Side-chain changes in a nanobody modelled against a HamA domain protein

An aspartate on a helix, with a proline and a valine nearby, marks the site addressed here on the anti-bacteriophage protein A/HamA C-terminal domain-containing protein of a Chloroflexota bacterium. The binder is a 113-residue nanobody. Every structure and effect on binding comes from computation, not experiment.

Target: MARTTIPGAAVERLAHHLFDGTAREPMADELAVWLTRSPRFRAFVEAHRDKIRKKLRGATDAEARRDVRAELGAAHLLLADRRIDLAFEAYGSGKVGPDFTVSFRGERSFNLEVTRSRRAPEALADGGPLLPKLRQLPPSVPNALLVAIEAGGAEEFDVAALTRALRARADARDEEFLASRGFDGTRGFYQRYLRLGAVLVWCESATGGERASLWTNASARTPVPERAARACLLRLRDG

Starting nanobody: DVQLQASGGGSVQAGGSLRLSCVASQNILNFRVLGWYRQVPGSQRERVALIGKDVSHYAGSVEGRFTISRDNAKNSIYLQMNNLKPEDSAVYYCRAVTRPGYWGQGTQVTVSS

Co-folded model of the target and the binder:
Amino acid sequence: MARTTIPGAAVERLAHHLFDGTAREPMADELAVWLTRSPRFRAFVEAHRDKIRKKLRGATDAEARRDVRAELGAAHLLLADRRIDLAFEAYGSGKVGPDFTVSFRGERSFNLEVTRSRRAPEALADGGPLLPKLRQLPPSVPNALLVAIEAGGAEEFDVAALTRALRARADARDEEFLASRGFDGTRGFYQRYLRLGAVLVWCESATGGERASLWTNASARTPVPERAARACLLRLRDG
Amino acid sequence: DVQLQASGGGSVQAGGSLRLSCVASQNILNFRVLGWYRQVPGSQRERVALIGKDVSHYAGSVEGRFTISRDNAKNSIYLQMNNLKPEDSAVYYCRAVTRPGYWGQGTQVTVSS
Repeated sequence: MARTTIPGAAVERLAHHLFDGTAREPMADELAVWLTRSPRFRAFVEAHRDKIRKKLRGATDAEARRDVRAELGAAHLLLADRRIDLAFEAYGSGKVGPDFTVSFRGERSFNLEVTRSRRAPEALADGGPLLPKLRQLPPSVPNALLVAIEAGGAEEFDVAALTRALRARADARDEEFLASRGFDGTRGFYQRYLRLGAVLVWCESATGGERASLWTNASARTPVPERAARACLLRLRDG
Repeated sequence: DVQLQASGGGSVQAGGSLRLSCVASQNILNFRVLGWYRQVPGSQRERVALIGKDVSHYAGSVEGRFTISRDNAKNSIYLQMNNLKPEDSAVYYCRAVTRPGYWGQGTQVTVSS
């Protein structure tokens, strides 16, 4: 009988490294399952183990740990497609930059920033998780956001309605609103908005049947390649 | 709240076998990951085996000897323990991994030399 016990031992050593030998995080057990299931995800985590350990050490409360979980969960799902490669924090540890750089076949690579929705969808009026991330997008590269919604969270996050509402406020020159969100008027808002190529919404299901959607910005200066975005969408839906 | 009840423990000689059962109060399809854990007095609980959608993970100390399985129709997971050793003696617990705090009552396993 061929022996495959090495994957179990490798998973245990990796988990021990990531969590400093501390045993009891629910995330550590969930991660062990992901690592056992996916050789590509396991290779990704092994290659970046020191960065991931550092992020976990810095995640001192439950919300910060859940943010790291969302990033790793996204990587786990995306790497199920052998055509997708991920670079993790390619701009360097401790630097402002995307969580991932996504490569898909010969398409232009794009940045993917994962953000977790922590609140109900009333954020349509106040920008939700989108606005803080817009201010961070680098120019001249394709940029995408992944909004992760945990099981039991908001049922739906309508990106099209949200972006329409934000543009309406900017077009109406709502200076107080824009300034309160860190934008220099309508021009400042659009300077950042045009850097956003796509938004993926990933709705995690308790039973493992994920729901996902893709919104693309028709006005983006540097669009995310459509085939690459759709490949990501498919992986998020297949959970 | 979710109640998980472990049973099937007992005393057995080294080299023997036991099968543990864990019944959930709600549909176990509501949980991405379920697992078995064990605790020796004075120590932290340790992970023994996990079962997800289509894969199982085992601690190195039990790999090859223990098998986790599930029966969705009976709302149950199981742990088949073969070739038991004295160091396997512990209270065994089951839980749904996705949220902390859902521990059932444990079941004692005692393995004699």

Numbering is sequential along each chain, not by an antibody scheme. Initially, binder Y37, R47, L50 and V97 surround that aspartate, target D29. Each variant is made from and compared with the baseline, the best design so far.

(1) V33I lengthens a CDR1 residue that rests against the target's own V33. Carrying it, the binder is predicted to bind better than the baseline, and the change is kept. I33 retains that contact and also reaches target E30, while binder R32 stops packing against target E204. The added carbon probably fills space along the helix.

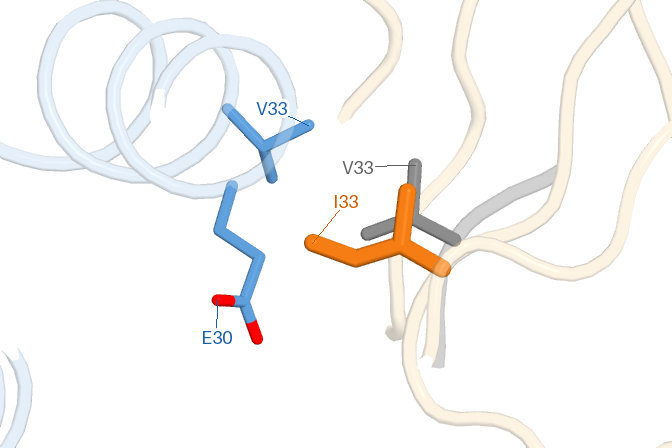
V33I beside target E30 and V33, with the old side chain gray, the new one orange and target residues blue. Throughout, dashed lines are the polar contacts of just the one model drawn; the text follows the consensus of the predictions, so the two can differ.

(2) H57W+T98I replaces a CDR2 histidine that contacts target G8, V11, E12, A32 and T36, hydrogen-bonding to the last, and a CDR3 threonine that grazes target P26. As a result, predicted affinity decreases sharply, and the pair is dropped. W57 bonds to the G8 backbone but loses A32 and T36, while I98 remains peripheral. Tryptophan may be too bulky here, although its effect is not isolated.

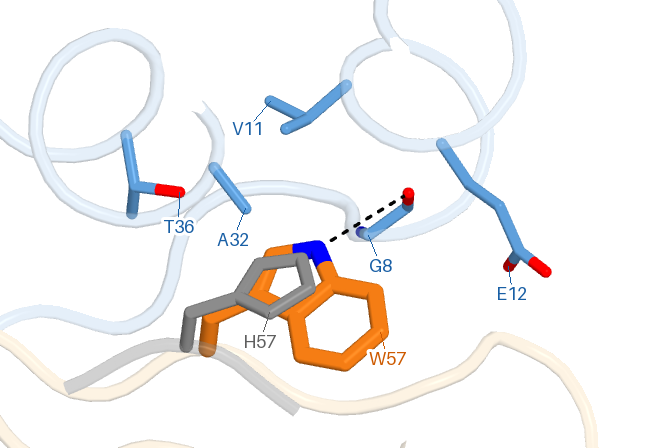
H57W with target G8, V11, E12, A32 and T36.

(3) K53Y+P100D alters a CDR2 lysine that brushes target D238 and G239 and a CDR3 proline without a steady partner. The interface is predicted to be more stable, and both changes enter the baseline. Y53 lies against target W34, R37 and H76, whereas D100 stays unengaged. Binder R32 gains a hydrogen bond to the G239 backbone, and binder D54 loses its salt bridge to R37. Aromatic packing is a plausible cause, but neither change is tested alone.

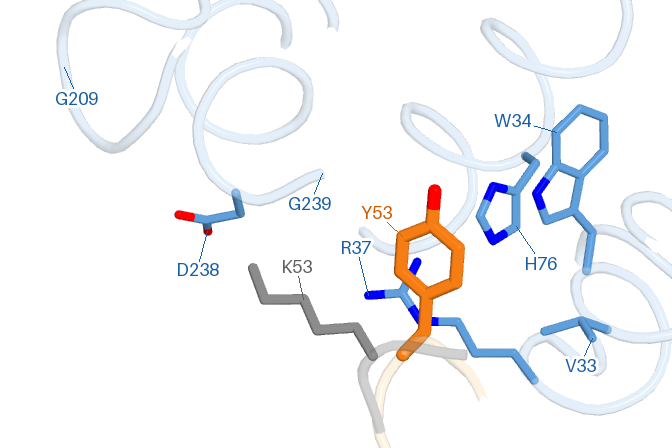
K53Y with target W34, R37, H76, D238 and G239.

(4) H57F replaces the histidine, which now touches target G8, V11, E12 and A32 and hydrogen-bonds to E12. This variant is expected to outbind the baseline and replaces it. F57 keeps the packing without the bond, and E12 trades a salt bridge with binder R47 for a hydrogen bond to the binder's G60 backbone. A nonpolar ring of moderate size seems to suit this largely nonpolar patch.

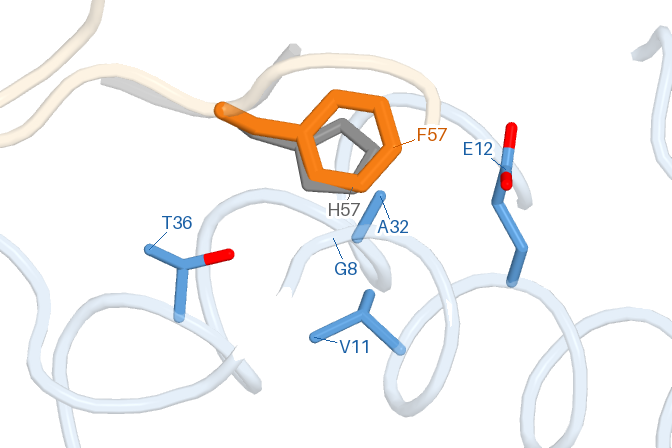
H57F with target G8, V11, E12, A32 and T36.

(5) Y53R+S56T exchanges the tyrosine lying on target R37 and H76 and a CDR2 serine that skims target T36. Carrying both, the binder is predicted to bind worse, so the baseline stands. R53 gives up the packing for a hydrogen bond to the backbone of target G239, and T56 makes only glancing contacts. Losing the ring may be the main cost.

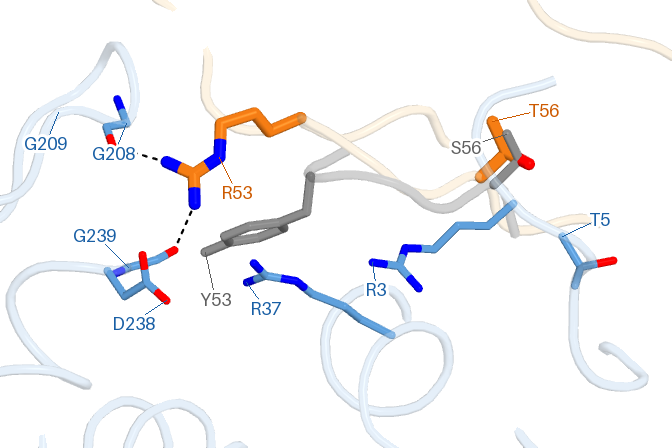
Y53R+S56T with target R3, T5, R37 and G239.

(6) S56D+R95K changes the same serine and a CDR3 arginine salt-bridged to target D29. Computed affinity decreases, and neither change is kept. K95 preserves the bridge and D56 still only skims T36, while binder Y53 slips off target H76. These contacts do not show which change is responsible.

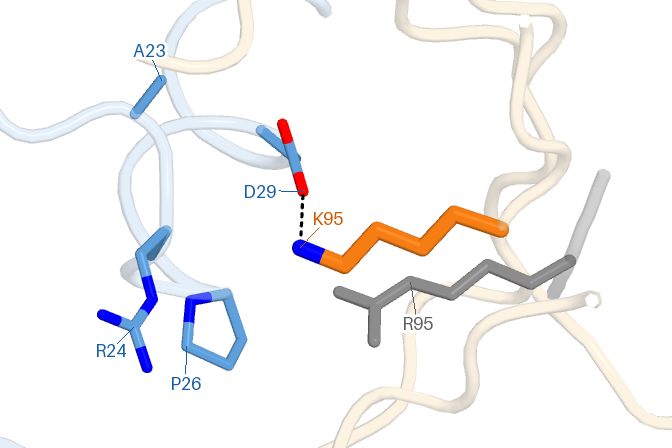
R95K with target A23, R24, P26 and D29.

(7) S56Y+R99N again alters the serine near T36, along with a CDR3 arginine that pairs with target E150 and lies against the like-charged target R66. The modelled interface is less stable, and the baseline remains. N99 bonds to the backbone of target A151, while Y56 hardly engages. Losing the salt bridge and packing may outweigh any relief from repulsion.

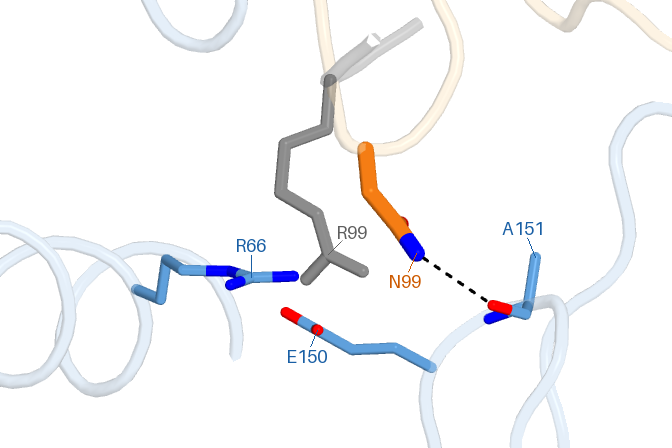
R99N with target R66, E150 and A151.

(8) R32G removes the CDR1 side chain that bonds to the backbone of target G239. The variant is predicted to underperform the baseline by a wide margin and is discarded. G32 finds no lasting partner, and the bond between binder G60 and target E12 also disappears. Beyond these losses, glycine may loosen the loop.

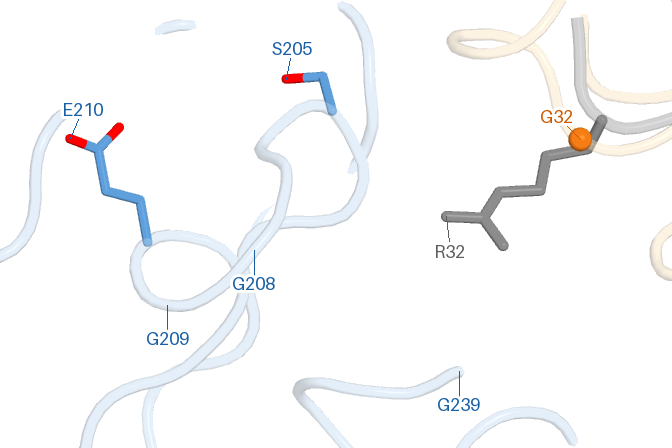
R32G with target S205, E210 and G239.

(9) L50K puts a charge in place of a CDR2 leucine seated on target D29 and V33. Carrying it, the binder is expected to bind far worse, and leucine stays. The complex cannot be modelled reliably, so the new contacts are unknown. Burying a lysine probably costs more than the nearby aspartate can repay.

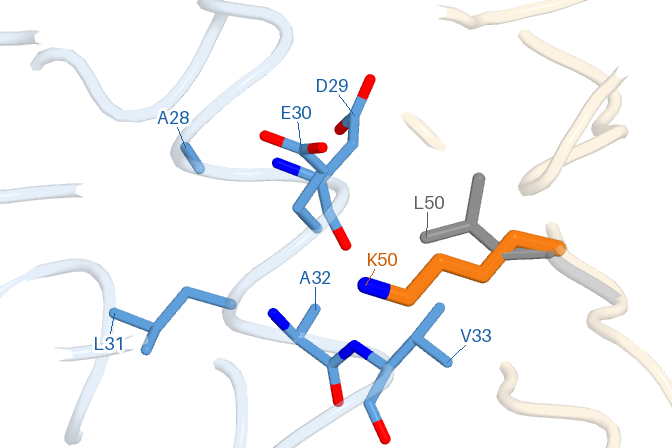
L50K, overlaid on the earlier design's pose, with target D29, E30, A32 and V33.

(10) N30S shortens a CDR1 residue that has no persistent contact with the target. Predicted affinity holds, and the change is not adopted. S30 is equally unengaged, which suggests that this position contributes little to the interface.

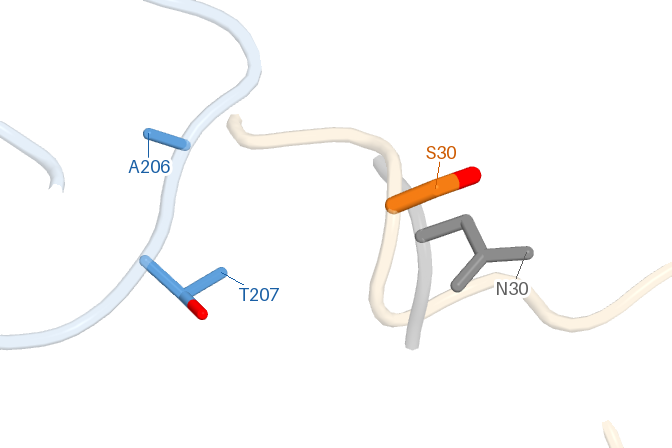
N30S with target A206 and T207.

(11) I33N places a polar amide where isoleucine meets target E30 and V33. The interface is predicted to be much less stable, and isoleucine is retained. No dependable binding geometry emerges. Together with V33I, this suggests that the position needs hydrophobic bulk.

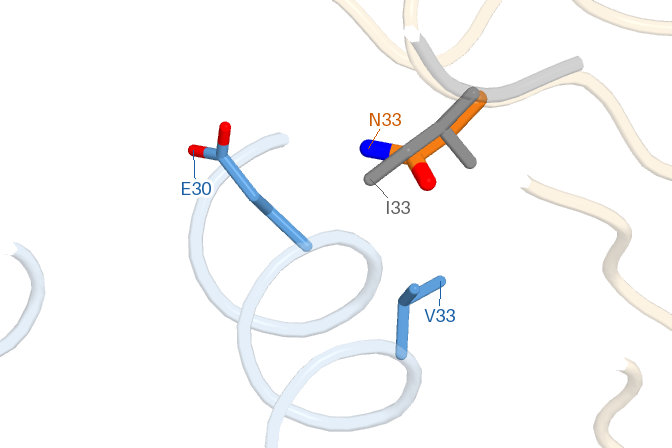
I33N with target E30 and V33.

(12) D54Y replaces a CDR2 aspartate that now has no steady target partner. In the model, the variant falls far short of the baseline and is dropped. Y54 settles on target R37, but binder Y53 loses R37 and H76, and binder F57 loses target A32. The new ring appears to displace its neighbour, a cost that contacts gained by binder R47 and R95 do not offset.

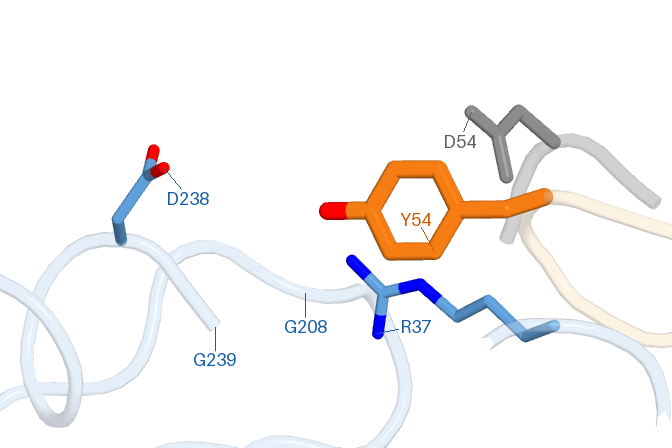
D54Y with target R37, G208, D238 and G239.

(13) R32P+Y53D replaces the arginine bonded to target G239 and the tyrosine covering target R37 and H76. Carrying both, the binder is predicted to bind worse, and the baseline is unchanged. P32 makes no stable contact, and D53 scarcely reaches R37 despite its opposite charge. The decline is smaller than with R32G, so the lost G239 bond probably does not explain that earlier result alone.

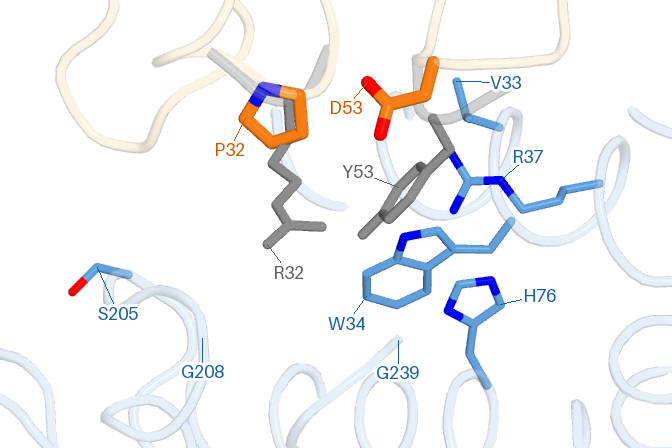
R32P+Y53D with target W34, R37, H76 and G239.

(14) F31I+S56M changes a CDR1 phenylalanine without lasting target contacts and the serine at the edge of target T36. Computed affinity holds, and neither change is carried forward. I31 remains unengaged and M56 only grazes T36, consistent with both side chains being peripheral.

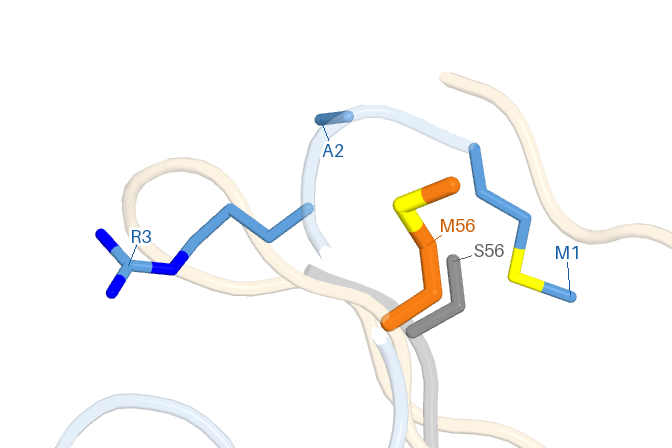
S56M with target M1, A2 and R3.

The best design is variant 4, which carries V33I+K53Y+H57F+P100D. It is predicted to bind far better than the starting nanobody, and its interface is modelled with confidence.

Final nanobody: DVQLQASGGGSVQAGGSLRLSCVASQNILNFRILGWYRQVPGSQRERVALIGYDVSFYAGSVEGRFTISRDNAKNSIYLQMNNLKPEDSAVYYCRAVTRDGYWGQGTQVTVSS

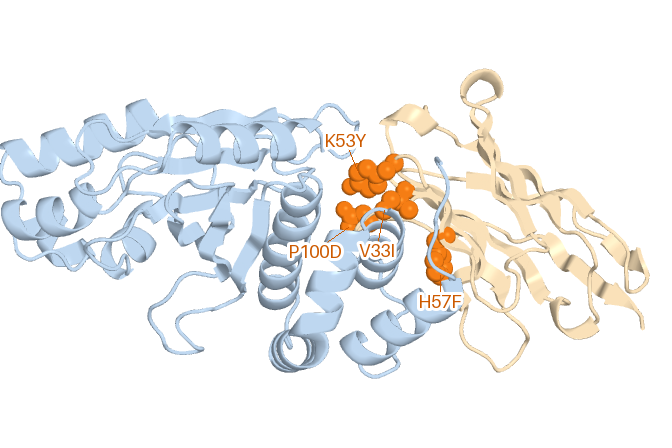
The final complex, with the target pale blue, the binder pale orange and the side chains that differ from the start as orange spheres.

The predictions favor hydrophobic packing along the target helix that bears D29 and V33, supplied by binder I33, L50 and V55. Aromatic rings flank this core, with binder Y53 on target R37 and H76, and binder F57 on target G8, V11, E12 and A32. Target D29 takes polar partners in binder Y37, R47 and R95, with V97 packed alongside. Arginines appear preferred at binder positions 32 and 99, where they reach target G239 and E150.

The predictions disfavor polar or charged replacements at binder positions 33 and 50, glycine at 32 and a competing ring at 54. Tryptophan at 57, lysine at 95 and loss of the ring at 53 are also suspect, although each is seen only alongside another change. Binder positions 30, 31 and 56 offer no predicted gain in the variants tried.